Client: Our target is the HupH hydrogenase expression protein C-terminal domain-containing protein from Acidihalobacter. The site combines an exposed strand with a helix where charged, polar and small nonpolar side chains sit close together. How does a 90-residue minibinder cover that mixture without leaving polar groups unpartnered?

The target sequence is: MPLEDISVKVVHAPPPAGTTPNVRALQSEIATHLEALLQRGETNTIDLRSLPLLPGEREALCAALGRGEISARFDALGEAEIYETGFPGVWWTTLRAESGEVVAELIDIALQPPLLASHPVDVADGLARLRQDLADDENPPETAREDA

The starting binder is: SYRELTEKDIEVIEAVLEKILQVLEEYGVTNFSMRMIVSQLSKDSSPLNIKVTAVDLDTNTLYEFTVVYDKDGNVKEIVLTIYKFDKSLQ

Structure prediction before any mutation:
Amino acid sequence: MPLEDISVKVVHAPPPAGTTPNVRALQSEIATHLEALLQRGETNTIDLRSLPLLPGEREALCAALGRGEISARFDALGEAEIYETGFPGVWWTTLRAESGEVVAELIDIALQPPLLASHPVDVADGLARLRQDLADDENPPETAREDA
Amino acid sequence: SYRELTEKDIEVIEAVLEKILQVLEEYGVTNFSMRMIVSQLSKDSSPLNIKVTAVDLDTNTLYEFTVVYDKDGNVKEIVLTIYKFDKSLQ
């Protein structure tokens, strides 16, 4: 299609109150990702630390997305928090080092957050342990009978 | 996406992007952050949903481009919505 054949219709709109162009653009992107999730099951991730956000824009985006009722926290070599925003399918993840410094900050557009999914290797290990527990209950080890 | 991009899809994406960059240049937009989102309207649908957002970092202006198709699935127009935000910190 020749470039000169594409017409452009220009519309001017007032900006929403209490927001910025970056926040508005990100909300629009999230809406597009939610449509892809709904229509095709396609997941997407926005890496907030890779974006050229101005001071205060991270907090503004956080406020605009809000917070739902689902969250998870876990400790490893630092602190991790994942919560569903006020928009189902939009998840906010913050990973902190032991120093307290944020090392990753992500928005996942998915039916469930990827970091919370069990890994098949871990599932297999857990199954083996559960099977061993069942076997021990039926045939207790002789040393366990002595109960130290 | 679930479907492979056709040669027509690639031609449309390229033509749209070229037009968008031309329009940004015409508005004097040289220092900007741009994101392009391409998705399918359905699993088997043609055409593609194409949205581009460009933030002019000098003027705090958002340029939002959406591709509109006709009944036959050909590009009809690009709708450019311009949001001019206050330059003062809010």
């Amino acid at each position: 299609m020749p470039l000169e054949d594409i017409s452009v219709k220009v519309v001017h709109a007032p900006p929403p109150a209490g927001t910025t162009p970056n926040v508005r653009a990100l909300q629009s992107e999230i809406a597009t990702h939610l449509e892809a999730l709904l229509q095709r099951g396609e997941t997407n991730t926005i890496d907030l630390r890779s974006l050229p956000l101005l001071p205060g824009e991270r907090e503004a985006l956080c406020a605009a997305l809000g917070r739902g009722e689902i969250s998870a926290r876990f400790d490893a070599l630092g602190e991790a928090e994942i919560y569903e925003t006020g928009f189902p399918g939009v998840w906010w993840t913050t990973l902190r080092a032991e120093s307290g410094e944020v090392v990753a900050e992500l928005i996942d557009i998915a039916l469930q957050p990827p970091l919370l999914a069990s890994h098949p290797v871990d599932v297999a290990d857990g199954l083996a342990r559960l099977r061993q527990d069942l076997a021990d209950d039926e045939n207790p080890p002789e040393t366990a009978r002595e109960d130290a | 996406s679930y479907r492979e991009l056709t040669e027509k899809d690639i031609e449309v994406i390229e033509a749209v992007l070229e037009k968008i960059l031309q329009v940004l240049e015409e508005y004097g937009v040289t220092n900007f952050s741009m994101r392009m989102i391409v998705s399918q309207l359905s699993k088997d649908s043609s055409p593609l949903n194409i949205k581009v957002t460009a933030v002019d970092l000098d003027t705090n202006t958002l340029y939002e481009f959406t591709v509109v198709y006709d009944k036959d699935g050909n590009v009809k127009e690009i709708v450019l919505t311009i949001y001019k935000f206050d330059k003062s910190l809010q």

Consultant: All the structures and binding outcomes here come from computation, not measurement. At the start, the binder's fourth strand pairs with the target's strand, through backbone hydrogen bonds from binder Ile78, Leu80 and Ile82. The rest of the sheet lies across the target helix. Each mutant is compared with the working design, meaning the best so far.

Client: Where does Glu18Asp land relative to the starting design?

Consultant: On par in the prediction, so it is not kept. This residue in the binder's first helix rests against target Leu3 at either length. The shorter acid apparently serves just as well.

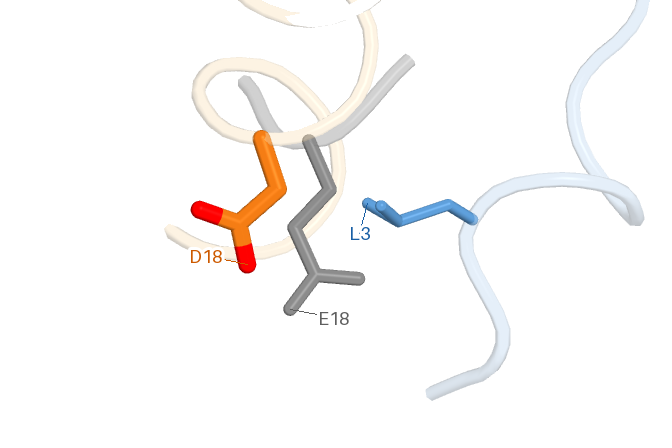
Glu18Asp beside target Leu3, with the old side chain gray, the new one orange and target residues blue. Only one of the repeated predictions is pictured each time, with dashes for its possible hydrogen bonds; the description keeps to bonds found in a majority of the models.

Client: Up, down or flat: how does Ile37Thr with Thr81Gly affect binding?

Consultant: Down, as predicted, with no reliable docked structure. Binder Ile37, on the first strand, lay against target Glu29 and Thr32, while Thr81, on the fourth, only grazed Val11 and Ala13. Threonine offers less nonpolar surface than isoleucine, and glycine may loosen the pairing strand. Either could be responsible.

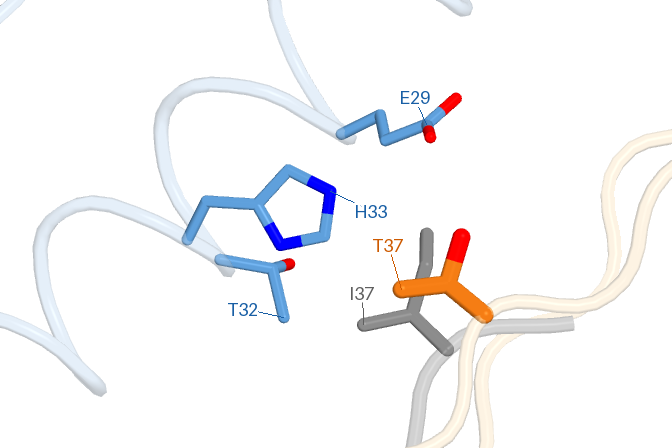
Ile37Thr with target Glu29, Thr32 and His33.

Client: Is binding lower or higher after Lys43Tyr?

Consultant: Neither; predicted binding is essentially the same. The binder's loop lysine has no lasting contact, and tyrosine merely brushes target Arg40, probably too lightly to matter. The starting design stays.

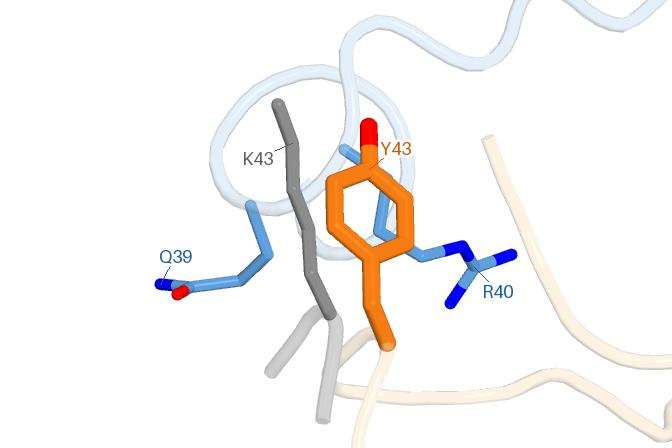
Lys43Tyr near target Gln39 and Arg40.

Client: Is Ser39Asn stronger or weaker?

Consultant: Stronger in the model, and it becomes the working design. Serine on the binder's first strand hardly reached target Thr32 and Arg40. Asparagine sits against target Ala36 and hydrogen-bonds to target Glu42, so its extra length and amide seem to suit the end of the helix. Elsewhere, binder Leu89 gains contact with target Thr20.

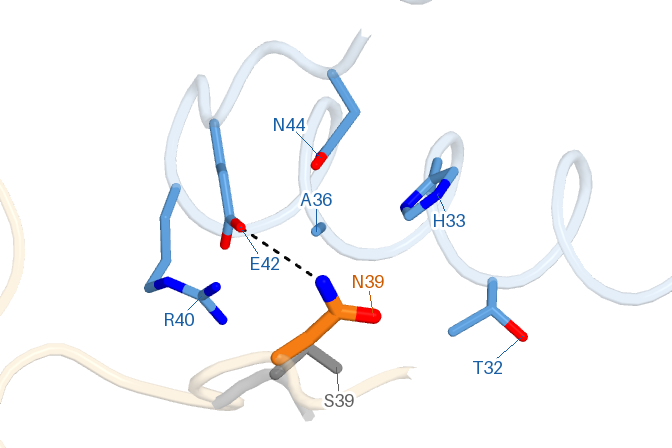
Ser39Asn among target Thr32, Ala36, Arg40 and Glu42.

Client: Suppose I claim that Arg35Met with Phe85Tyr binds better. Do you agree?

Consultant: I disagree; it is predicted to bind far worse, and cannot be placed with confidence. Binder Arg35, on the first strand, formed a salt bridge with target Glu29, which neutral methionine cannot do. Phe85, on the fourth, nestled among target Pro15, Thr19, Thr20, Pro21 and Arg24, where an added hydroxyl might not fit. Their effects cannot be separated.

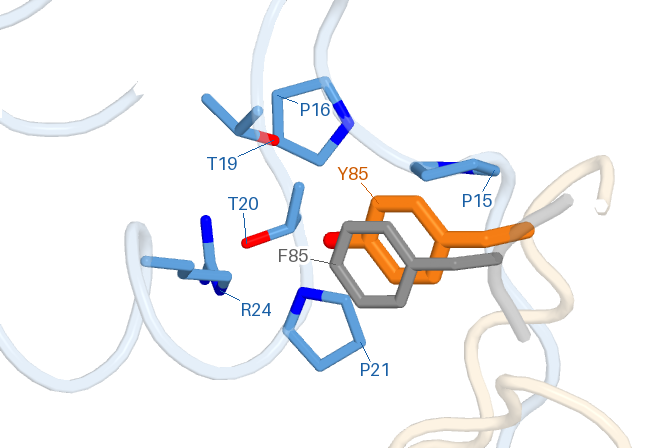
Phe85Tyr with target Pro15, Thr19, Thr20, Pro21 and Arg24.

Client: Where does Arg35Gln with Leu89Gly stand against the working design?

Consultant: Far behind in the prediction, again without a dependable binding arrangement. Glutamine lacks the charge to pair with target Glu29, and glycine removes the side chain with which the binder's tail met target Thr20. Both mutants lacking Arg35 fall sharply, which suggests the salt bridge matters, though each carries another mutation.

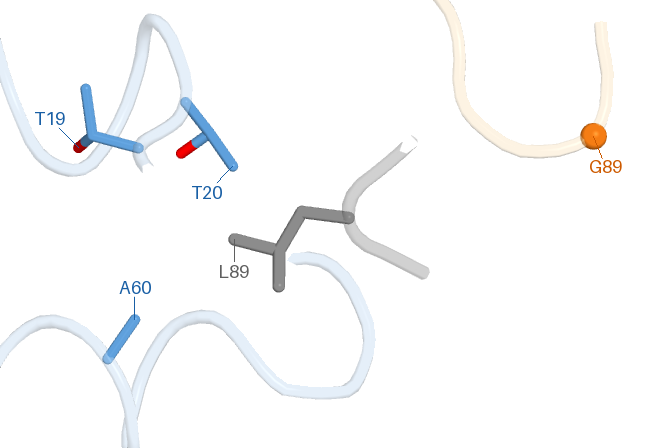
Leu89Gly, laid onto the earlier design's pose, near target Thr19 and Thr20.

Client: Where does Ser42Glu land?

Consultant: Above the working design in predicted binding, so it is carried forward. The binder's loop serine only skimmed target Arg40; glutamate makes a backbone hydrogen bond with it, and binder Leu41 settles against target Ala36. No salt bridge appears, so the gain may come from a better-seated loop.

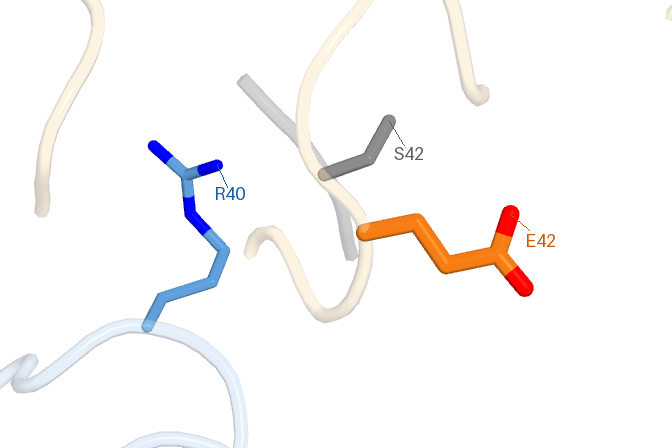
Ser42Glu beside target Arg40.

Client: Up, down or flat for Glu42Ser with Lys51Phe?

Consultant: Up, by the prediction, and both are kept. Binder position 42 returns to serine and gives up its hydrogen bond. On the second strand, Lys51 hydrogen-bonded to target Ser28 and Thr32, whereas phenylalanine lies against them. Binder Ile37 also gains target His33, and Leu62 gains Ala25.

This mutant differs from the earlier Ser39Asn design only by Phe51, so the ring earns the credit. Covering these small side chains seems worth more than bonding to their hydroxyls.

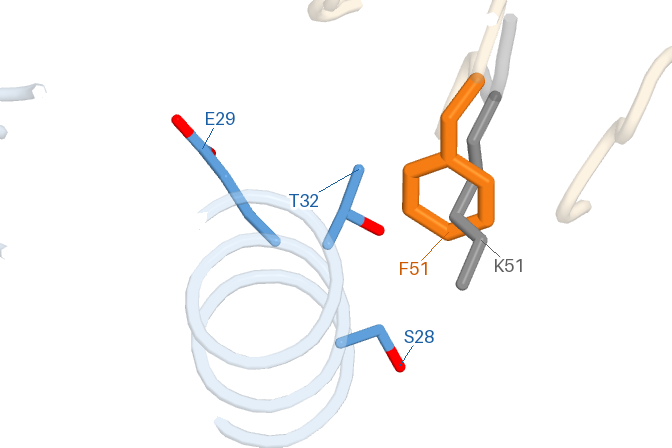
Lys51Phe against target Ser28, Glu29 and Thr32.

Client: Is binding lower or higher after Ser33Ile with Ile37Trp?

Consultant: Lower, as computed, so neither is kept. On the binder's first strand, Ser33 scarcely met target Asn22, while isoleucine reaches Pro52. Trp37 retains isoleucine's contacts with target Glu29 and His33 and adds a hydrogen bond to Glu29. But binder Asn39 loses its bond to target Glu42, and binder Leu41 leaves Ala36. The bulky ring may be displacing that end of the strand.

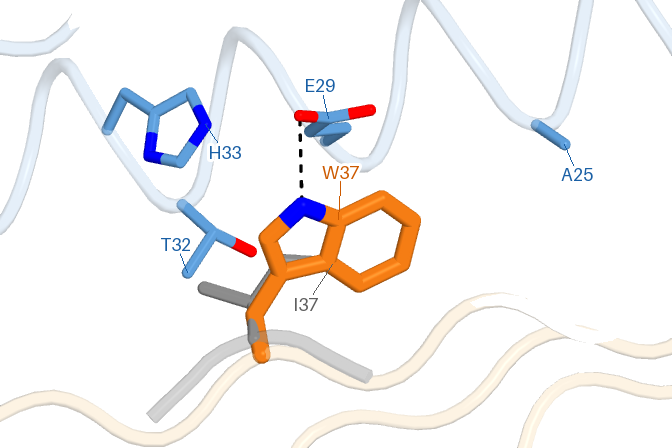
Ile37Trp with target Ala25, Glu29, Thr32 and His33.

Client: Stronger or weaker for Ile37Trp with Leu57Pro?

Consultant: Weaker in the model. Binder loop position 57 has no steady contact as either residue, and Trp37 again bonds to target Glu29. Binder Val55 gains target Asn22, but binder Asn39 loses target Ala36 and Glu42, and Gln40 stops packing against target Arg40. The recurring disruption points to tryptophan, although it never appears alone. Ile37 stays.

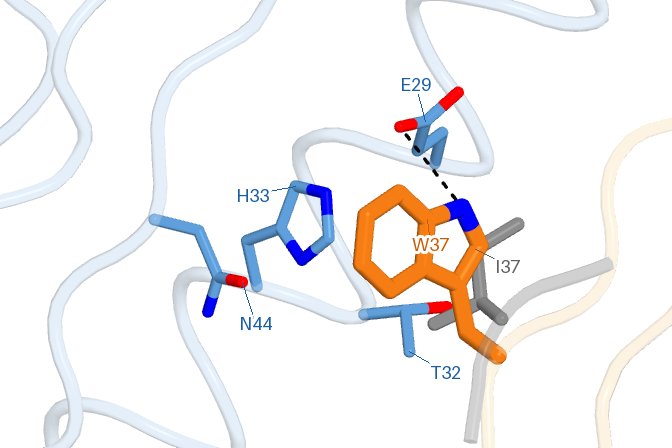
Ile37Trp with target Glu29, Thr32, His33 and Asn44.

Client: My claim is that Asn31Asp with Ser33Ile is a better binder. Agree or disagree?

Consultant: Agree; it is predicted to bind better and becomes the working design. Binder Ile33 again trades serine's faint touch on target Asn22 for packing against Pro52, a natural nonpolar partner. Binder Val55 gains target Asn22, and Leu57 gains Leu54. Loop position 31 makes no stable contact before or after, so isoleucine is the easier explanation, but aspartate may contribute.

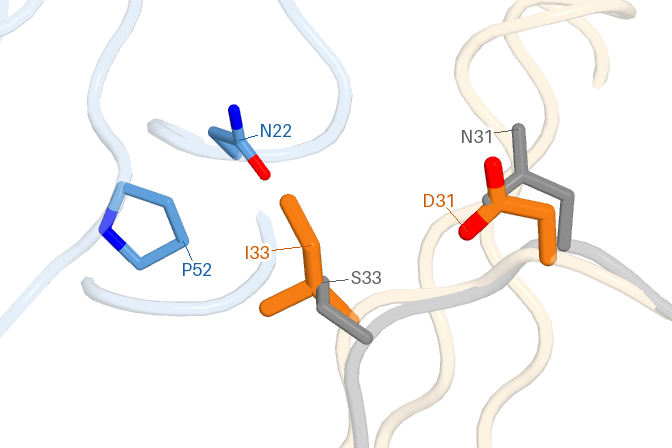
Ser33Ile and Asn31Asp with target Asn22 and Pro52.

Client: Where does Thr53Val stand?

Consultant: Behind the working design in the prediction, so threonine stays. Both residues sit on the binder's second strand against target Ala25. Valine swaps a hydroxyl for a methyl with little change in shape, and the contacts do not explain the loss.

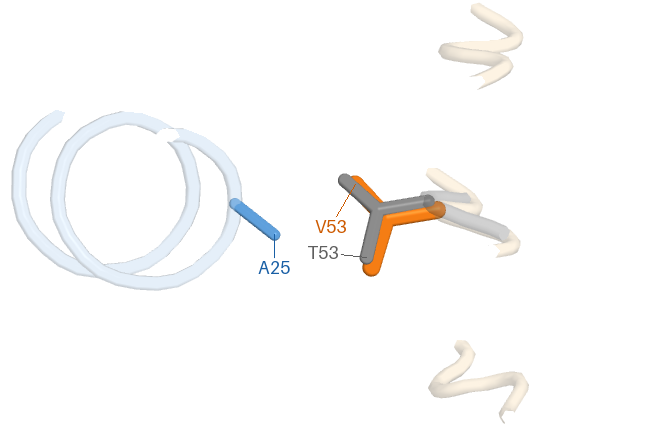
Thr53Val against target Ala25.

Client: Where does Phe51Glu land?

Consultant: Far below in predicted binding. Glutamate hydrogen-bonds to target Thr32 but gives up the ring's packing over Ser28 and Thr32. Binder Ser1 loses its backbone bond to target Arg40, and Asn39 loses target Ala36 and Glu42. Lost coverage is a likely cause, perhaps worsened by a negative charge near target Glu29.

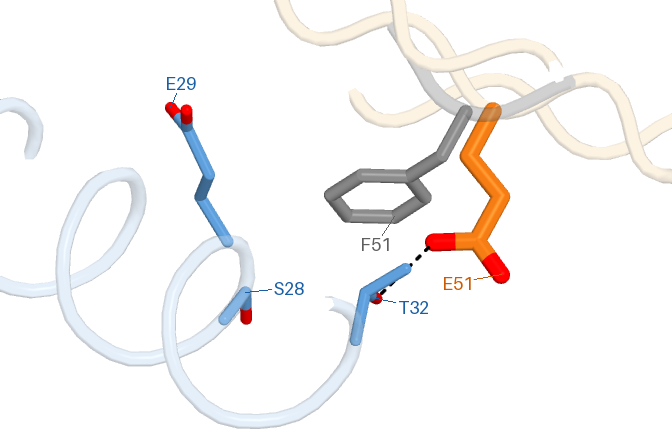
Phe51Glu with target Ser28, Glu29 and Thr32.

Client: Up, down or flat for Asn39Thr with Leu62Phe?

Consultant: Sharply down in the model, which finds no trustworthy placement. Binder Asn39 touched target Ala36 and bonded to Glu42, a reach threonine may lack. Leu62, on the binder's third strand, fitted against target Pro21, Arg24 and Ala25, where phenylalanine may be too large. The blame could lie with either or both.

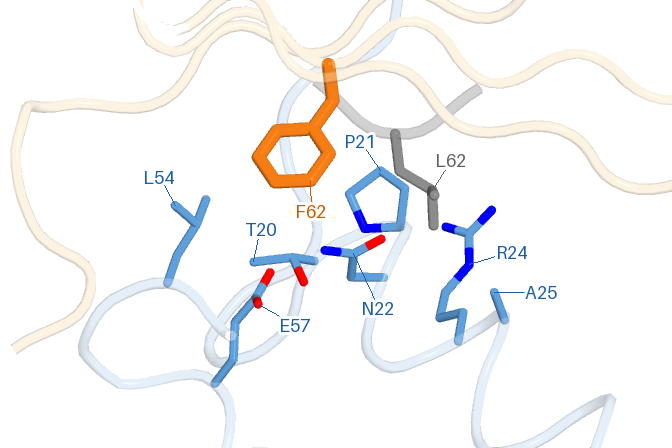
Leu62Phe with target Pro21, Arg24 and Ala25.

Client: Is binding lower or higher after Phe51Asn?

Consultant: Much lower, as predicted. Where the ring covered target Ser28 and Thr32, asparagine only grazes Thr32. Binder Ser1, Tyr2 and Leu41 also lose target Arg40, Glu42 and Ala36, respectively. Asparagine is neutral, so charge alone cannot explain this position. It seems to need nonpolar bulk, which lysine's long stem may have partly supplied.

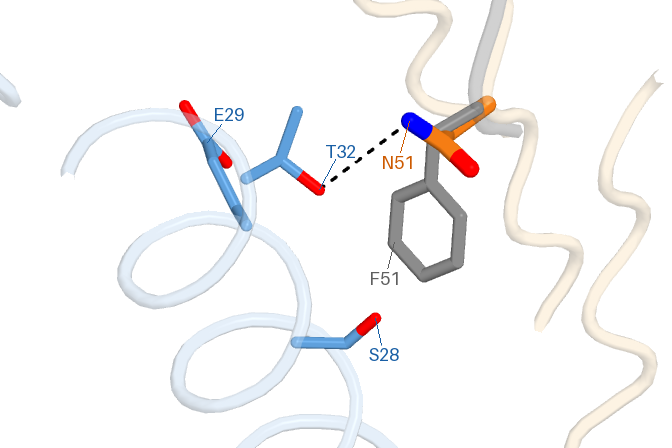
Phe51Asn with target Ser28, Glu29 and Thr32.

Client: Stronger or weaker for Ser1Ala?

Consultant: Neither; the predictions are about equal, and serine stays. The binder's first residue keeps its backbone hydrogen bond with target Arg40, which evidently needs no serine hydroxyl.

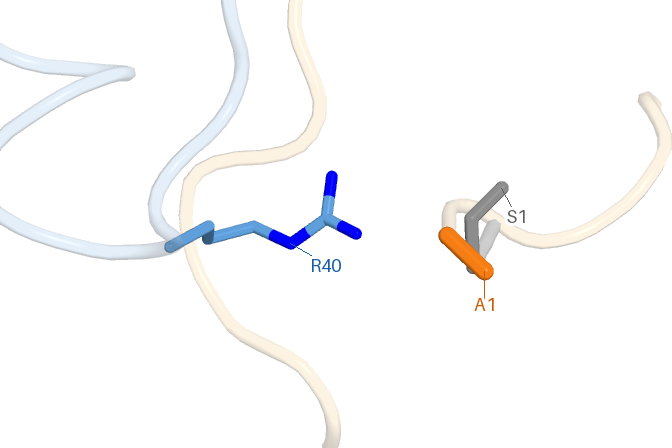
Ser1Ala beside target Arg40.

Client: Which design comes out best overall?

Consultant: The one carrying Asn31Asp, Ser33Ile, Ser39Asn and Lys51Phe. It is predicted to bind far better than the start, with a confidently modelled interface.

Its sequence is: SYRELTEKDIEVIEAVLEKILQVLEEYGVTDFIMRMIVNQLSKDSSPLNIFVTAVDLDTNTLYEFTVVYDKDGNVKEIVLTIYKFDKSLQ

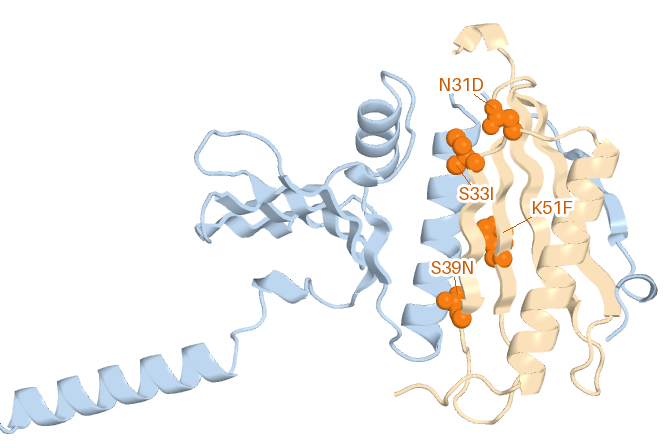
The final complex, with the target pale blue, the binder pale orange and side chains that differ from the start as orange spheres.

Client: So what does this target want from a binder?

Consultant: The predictions favor a sheet that pairs with the target's strand from Ser7 to Ala13 and fits closely over its helix. The clearest preferences are binder Phe51 covering target Ser28 and Thr32, binder Asn39 reaching target Glu42, and threonine over valine at binder position 53.

Paired mutations give less certain support to positive Arg35 opposite target Glu29, nonpolar Ile33 against target Pro52, medium-sized Ile37 and Leu62 on the helix, and Phe85 beside target Pro21. Binder positions 1, 18 and 43 tolerate the substitutions tried.

The predictions argue against short polar or acidic residues at binder position 51, and probably against tryptophan at 37, neutralizing 35 or putting glycine in the pairing strand. A new hydrogen bond does not appear to make up for losing the surrounding fit.